Editing a nanobody against Fokinia ribosomal protein uL18

The target is uL18, a protein of the large ribosomal subunit, from Fokinia. Its site spans neighbouring strands, the adjoining loops and a short helical stretch.

Target sequence: MINRKRRAARTRVRMKLHNKSNRMRMTVFISNCHIYSQVIDDTSGNVLLAASTLSMKADSSSKPNYSNAACAVRLGQEIAKKCKEASIEKIIFDKGAKRYHGVVKAFAESARSSGLDF

Starting binder, a 121-residue nanobody: QVQLVESGGGLVQAGGSLRLSCAASGRTSSIFAMGWFRQAPGKEREFVAVVLMKKPMKDYAHSVKGRFTISRDNAKNTVYLQMNSLKPEDTAVYYCAVENEYYSEGGFDYWGQGTQVTVSS

In silico complex, binder last:
């Protein structure tokens, strides 16, 4: 009886939090050479914005790898700019199973410094 | 070892539509991303669109966003590029390319032969 009531109450709270949340979800995916990010409205399932290192130009390097801290910083600035243009300020950062360090951290800290609230 | 074959190019009037296809064969289970790139005469190859094969992630170059849609059919190991509202500036050879999970020295290491798209005014 107690566990059932607790489970029902938790379900109701989660549904209310989900319904009252106005935050979009910002993802990050990292391949061997590139970084990809998108901003999703989970209530509609729509992807609102996307950015990746595929549009970046190499600095005359013969073998550019864009999956590094410097490119992560640039991508964080870009996704934050796109969010600002779309009037998105508050997001939930979804790094998946990745650890919060290196490229992931550089990307997230850059996006935060560029105006995203998370 | 991934082989890519593009199809669907051709001549179309401005404002028209084309759908490109890219069929992948070989070690397709190790594909991280499939994308479309294009090269007009005298210009550098440029990114057009990408889709991740195991995540719901797509991205587009600014010049094509809202007009082009990338999609995938995993059962056929095929990606498509639906190109609407075509402009003469979209005239190029369009290449399909793959970024592999394991062997990714320059990002996209496997390329198709390309398919010509010509948009007349």
């Amino acid at each position: 009886m107690i566990n059932r009531k607790r489970r029902a109450a938790r379900t109701r709270v989660r549904m209310k939090l989900h319904n009252k949340s106005n935050r979009m979800r910002m993802t990050v995916f990292i391949s061997n050479c590139h970084i990809y990010s998108q901003v999703i409205d989970d209530t509609s399932g729509n992807v609102l914005l996307a950015a990746s290192t595929l549009s970046m130009k190499a600095d005359s390097s013969s073998k550019p790898n864009y999956s590094n801290a410097a490119c992560a910083v640039r991508l964080g600035q870009e996704i934050a700019k796109k969010c600002k243009e779309a009037s998105i300020e508050k997001i939930i950062f979804d790094k998946g199973a990745k650890r919060y360090h290196g490229v992931v951290k550089a990307f997230a800290e850059s996006a935060r410094s560029s105006g995203l609230d998370f | 070892q991934v082989q890519l074959v593009e199809s669907g190019g051709g001549l179309v009037q401005a404002g028209g539509s084309l759908r490109l296809s890219c069929a992948a064969s070989g070690r397709t289970s190790s594909i991280f991303a499939m994308g479309w790139f294009r090269q007009a005469p005298g210009k550098e190859r440029e990114f057009v669109a990408v889709v991740l094969m195991k995540k719901p992630m797509k991205d587009y170059a600014h010049s094509v966003k809202g007009r082009f849609t990338i999609s995938r059919d995993n059962a056929k190991n095929t990606v498509y590029l639906q190109m609407n509202s075509l402009k003469p500036e979209d005239t190029a050879v369009y290449y399909c390319a793959v970024e592999n999970e394991y062997y990714s020295e320059g990002g996209f290491d496997y390329w198709g032969q390309g398919t010509q798209v010509t948009v007349s005014s």

All structures and binding outcomes described here are computed rather than measured. Numbering is sequential along each chain and follows no antibody scheme. Every edit is to the binder, and each trial starts from the baseline, the best design so far.

1. L52->F/D59->S alters CDR2, where L52 rests on target F29 and Y36, and D59 touches target A50 and A51 and hydrogen-bonds to the side chain and backbone of target S52. The variant's predicted engagement with the target fades sharply. No reliable pose emerges, so contacts cannot explain the loss.

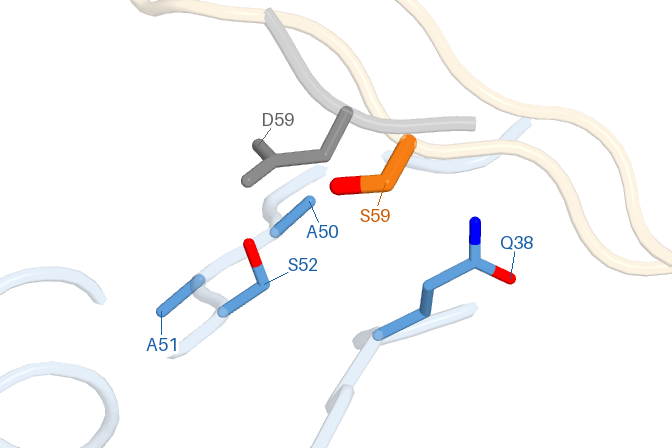
D59->S beside target Q38, A50, A51 and S52, with the old side chain gray, the new one orange and target residues blue. In every panel, a dashed line is a polar contact in that particular model; the discussion ignores those that don't recur across predictions.

2. V50->Y/F108->N replaces V50, which lies against target Y36 and L54, and F108, against target H34 and L54. With these edits, binding is predicted to go down steeply. Y50 adds target S52, but N108 holds no lasting contact. Other contacts rearrange, and binder D59 loses its bond to the target S52 backbone. Crowding at 50, lost hydrophobic packing at 108, or both could be responsible.

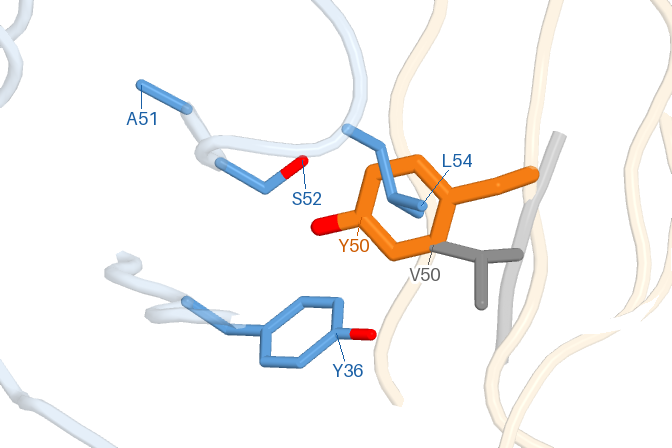
V50->Y with target Y36, A51, S52 and L54.

3. D59->A/F108->Y removes the carboxylate bonded to target S52 and adds a hydroxyl to the ring on target H34 and L54. This binder is predicted to underperform the baseline. Y108 keeps its packing and hydrogen-bonds to target Y36, while A59 only grazes target A50. The lost bonds at 59 may outweigh the new one.

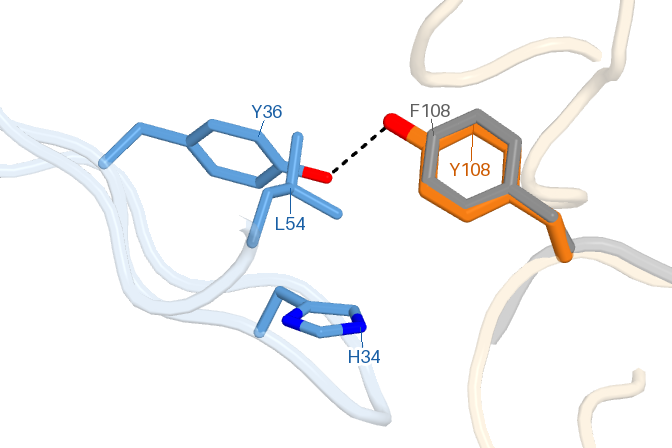
F108->Y with target H34, Y36 and L54.

4. D59->N/G106->D neutralizes the partner of target S52 and puts a charge in place of a CDR3 glycine that brushes target C33. The pair disfavors predicted binding. N59 still bonds to the side chain of target S52 but not its backbone, and D106 only skims target C33, K63 and P64. The missing backbone bond is a plausible cause, though losing glycine's flexibility could also matter.

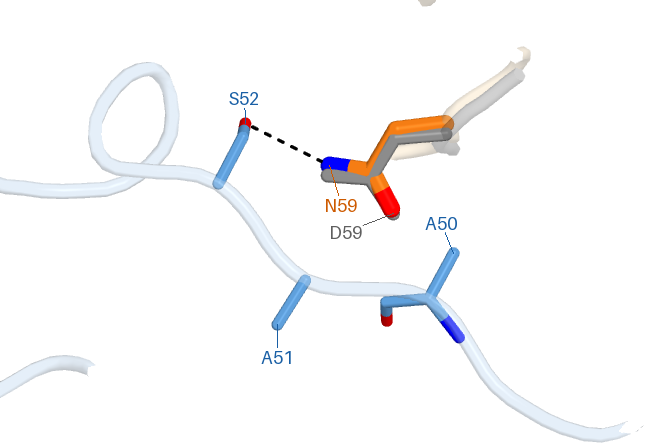
D59->N with target A50, A51 and S52.

5. S104->L changes a CDR3 serine in slight contact with target N32 and C33. The variant's predicted engagement remains about steady, and the edit is not kept. L104 merely brushes target N32, probably burying too little surface to help.

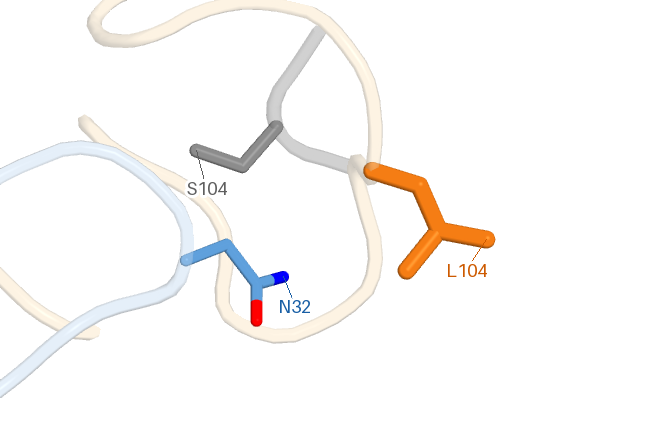
S104->L near target N32, with the old binder laid onto the new pose.

6. D59->M puts a flexible, nonpolar side chain in place of the aspartate bonded to target S52. If it is applied, binding is expected to drop sharply. M59 lies against target Y36, A50, A51 and S52 without hydrogen bonding, and the bond to target Q38 passes from the backbone of binder P56 to that of K58. The extra packing apparently cannot replace the polar anchor.

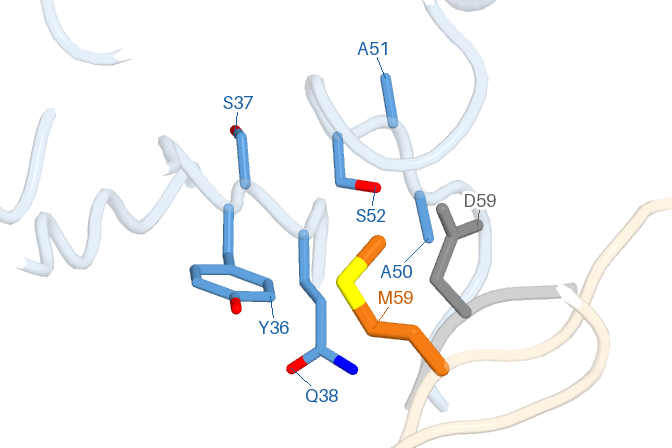
D59->M with target Y36 to Q38 and A50 to S52.

7. P56->A/D59->Y changes the proline whose backbone bonds to target Q38 and the aspartate bonded to target S52. This binder is predicted to fall far short of the baseline. Y59 spreads over target Y36 to Q38 and A50 to S52 but forms no hydrogen bond. A56 has no stable contact, and binder V50 and M57 lose target Y36. The ring may displace its neighbours without anchoring itself, although the proline edit is not separated from it.

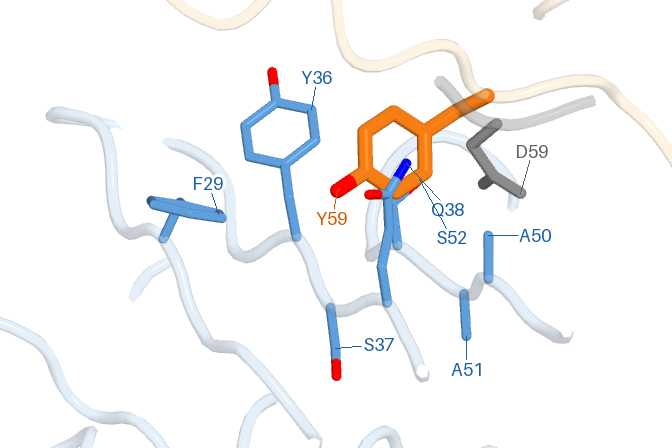
D59->Y with target F29, Y36 to Q38 and A50 to S52.

8. A33->Y/E99->H enlarges a CDR1 alanine that grazes target Y36 and replaces the CDR3 glutamate hydrogen-bonded to target S31 and Y36. Together they strongly disfavor modelled binding. The pose becomes uncertain, so crowding at 33 and lost bonds at 99 remain conjectures.

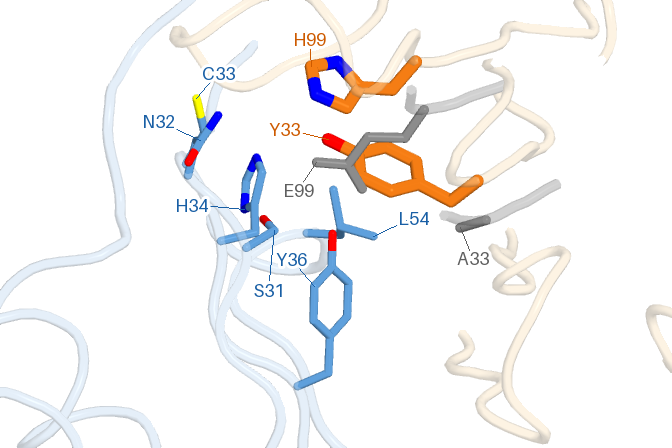
A33->Y/E99->H with target S31 to H34, Y36 and L54.

9. F32->Y/P56->N alters the CDR1 ring lying on target S31 and Y36 and the proline whose backbone bonds to target Q38. The variant's predicted engagement intensifies, and it becomes the baseline. Y32 and N56 keep the same contacts as their predecessors, which leaves the gain unexplained, and neither edit can be credited alone.

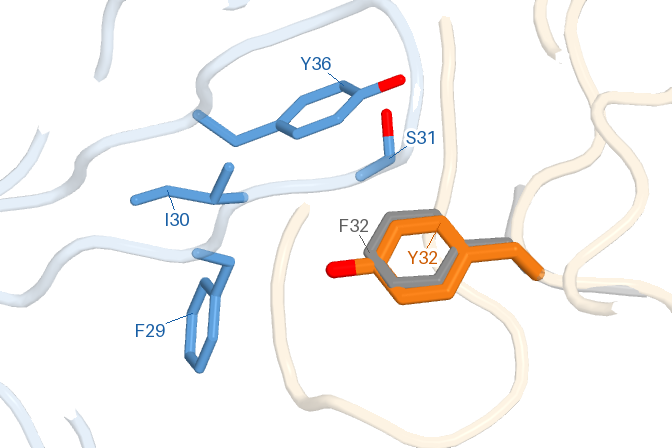
F32->Y with target F29, I30, S31 and Y36.

10. M57->Y/E99->I replaces M57, which lies across target F29 and Y36 to Q38, and E99, which bonds to target S31, Y36 and the C33 backbone. This binder is predicted to underperform the baseline by a wide margin. There is no dependable pose to inspect. An isoleucine side chain cannot make glutamate's hydrogen bonds, a possible cause, but Y57 may contribute.

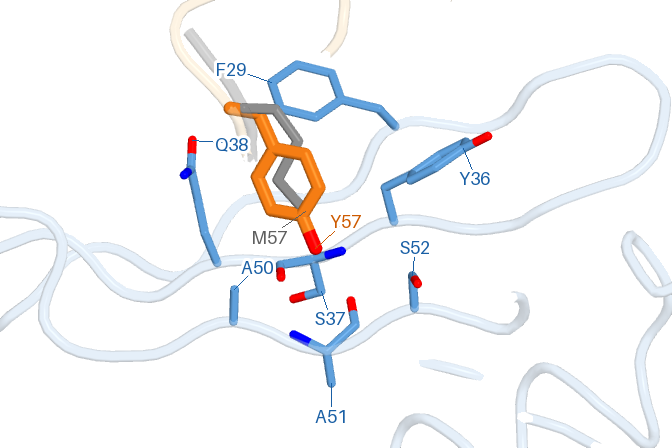
M57->Y near target F29 and Y36 to Q38, with the variant laid onto the earlier design's pose.

11. Y32->L exchanges the ring on target S31 and Y36 for a branched aliphatic group. The edit disfavors predicted binding. L32 contacts target F29 instead, while binder M57 loses that residue and binder E99 loses its bond to target C33. An aromatic ring at 32 may help hold these nearby contacts in place.

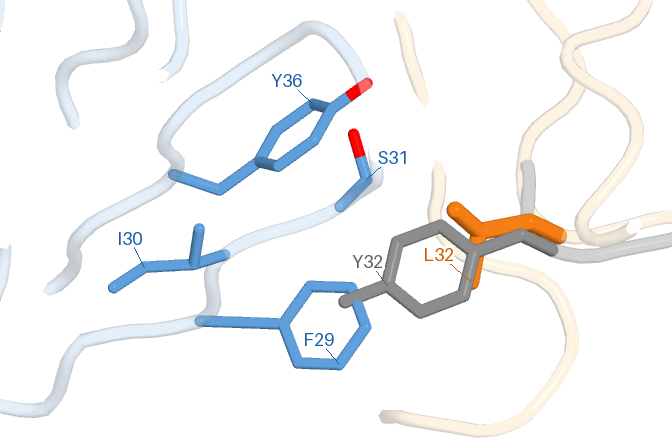
Y32->L with target F29, I30, S31 and Y36.

12. K55->Y/M57->F places rings at positions that both touch target F29, with M57 also covering target Y36 to Q38. Predicted engagement stays roughly level, and the baseline stands. Both rings retain those contacts and F57 adds target A50, while binder D59 loses its packing against target S52. The rings seem to supply much the same nonpolar surface as the chains they replace.

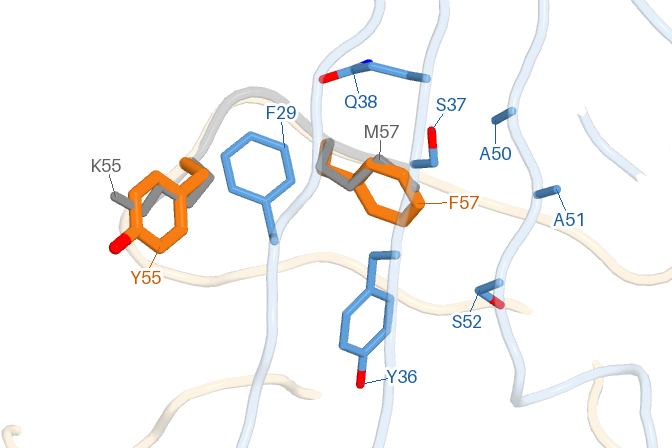
K55->Y/M57->F with target F29, Y36 to Q38 and A50 to S52.

13. E101->Y/Y103->R changes CDR3 beside target N32, which E101 grazes and Y103 hydrogen-bonds through its backbone. With these edits, binding is expected to stay about flat, and neither is kept. R103 makes no persistent contact, but the Y101 backbone now bonds to target N32, perhaps an even exchange.

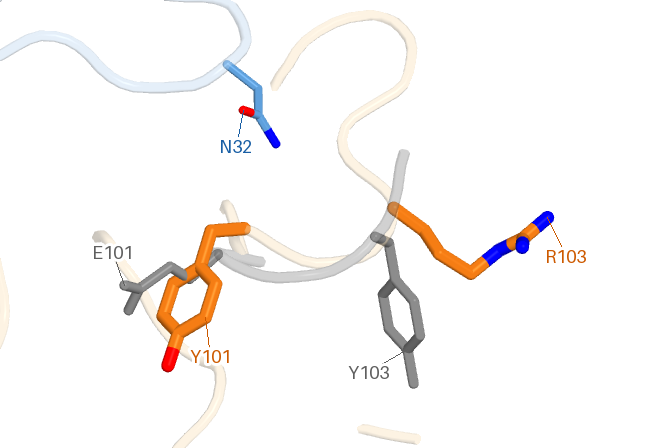
E101->Y/Y103->R with target N32.

14. A33->L/K55->Y replaces the alanine at the edge of target Y36 and the lysine on target F29. This binder is predicted to trail the baseline badly, and no trustworthy pose results. Because Y55 is tolerated in trial 12, suspicion falls on L33. Together with trial 8, this suggests little room at position 33.

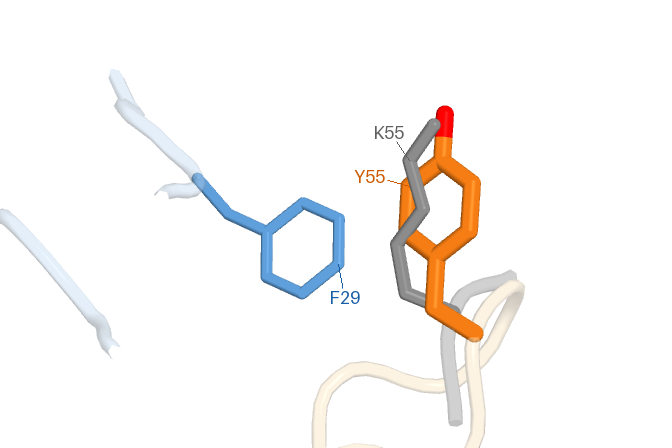
K55->Y near target F29, with the variant laid onto the earlier design's pose.

15. D59->W puts an indole in place of the aspartate that touches target A50 to S52 and hydrogen-bonds to S52. The edit favors predicted binding and joins the baseline. W59 covers target F29, Y36 to Q38 and A50 to S52, and hydrogen-bonds to the backbone of target S37 and A51. Binder Y32 and V50 lose target Y36, and the backbone bond to target Q38 moves from binder N56 to K58. Tryptophan probably succeeds by combining broad packing with bonding to the target backbone, which alanine, asparagine, methionine and tyrosine all lack here.

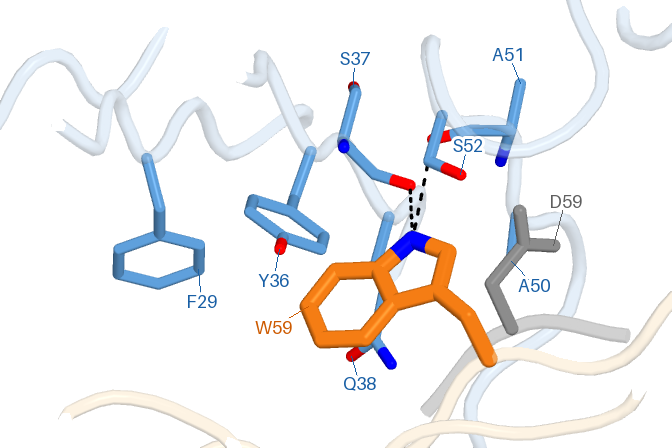
D59->W with target F29, Y36 to Q38 and A50 to S52.

16. N100->Q/G106->Y changes CDR3 residues that lightly touch target N32 and C33, respectively. The variant's predicted engagement is little changed, and it is set aside. Q100 still only brushes target N32. Y106 rests against target K63, but binder D109 loses its salt bridge to that lysine, so gain and loss may cancel.

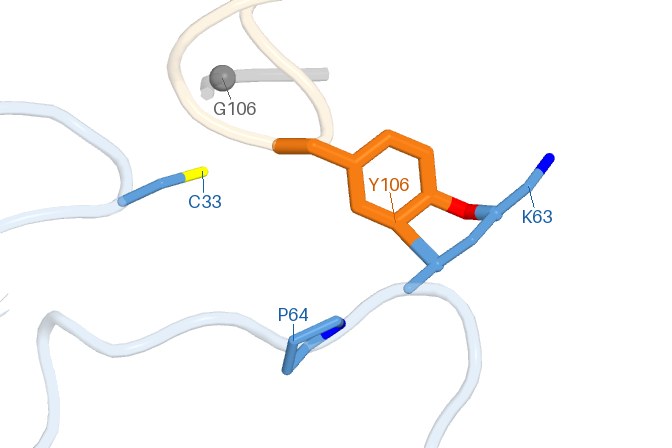
G106->Y near target C33, K63 and P64, with the old binder laid onto the new pose.

17. Y103->K replaces the tyrosine whose backbone bonds to target N32. If it is applied, predicted binding stays about flat, so the baseline is retained. K103 only skims target N32, and the salt bridge from binder D109 to target K63 disappears, suggesting that these contacts contribute little.

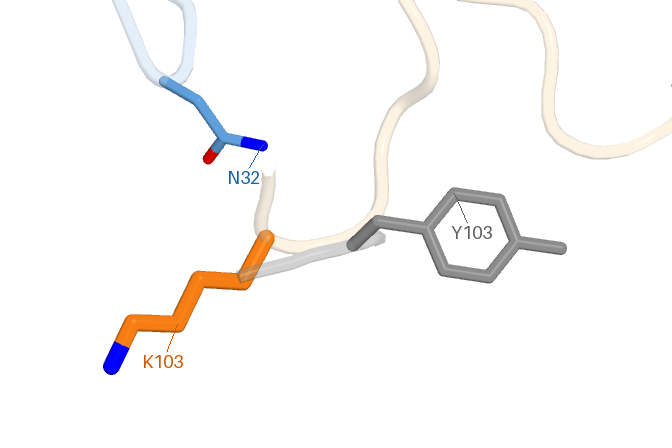
Y103->K with target N32.

The best design overall carries F32->Y/P56->N/D59->W. It is predicted to bind far better than the starting nanobody, and its interface is modelled with confidence.

Final sequence: QVQLVESGGGLVQAGGSLRLSCAASGRTSSIYAMGWFRQAPGKEREFVAVVLMKKNMKWYAHSVKGRFTISRDNAKNTVYLQMNSLKPEDTAVYYCAVENEYYSEGGFDYWGQGTQVTVSS

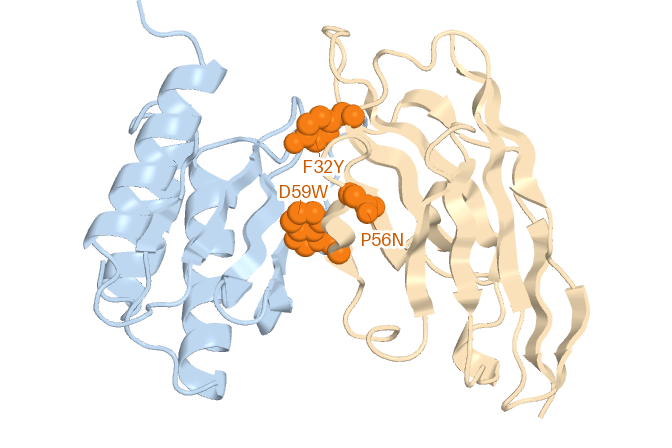
The final complex, with the target pale blue, the binder pale orange and the side chains of F32->Y/P56->N/D59->W as orange spheres.

Against this target, the predictions favor a binder that covers the exposed strands and also hydrogen-bonds to their backbone. Binder position 59 shows this most clearly: tryptophan does best, aspartate serves, and variants that pack there without such bonding fare worse. An aromatic ring is preferred to leucine at 32, with tyrosine favored in combination with N56. Around these, binder L52, K55 and M57 cover target F29, with Y55 and F57 tolerated together, while binder F47, V50 and F108 offer hydrophobic surface to target L54.

The predictions also favor keeping binder E99 as the polar partner of target S31, Y36 and the C33 backbone, and avoiding added bulk at 33, 50 and 52 or a small polar residue at 108, although all of this rests on paired edits. The substitutions at binder 100, 101, 103 and 104, and tyrosine at 106, make little predicted difference.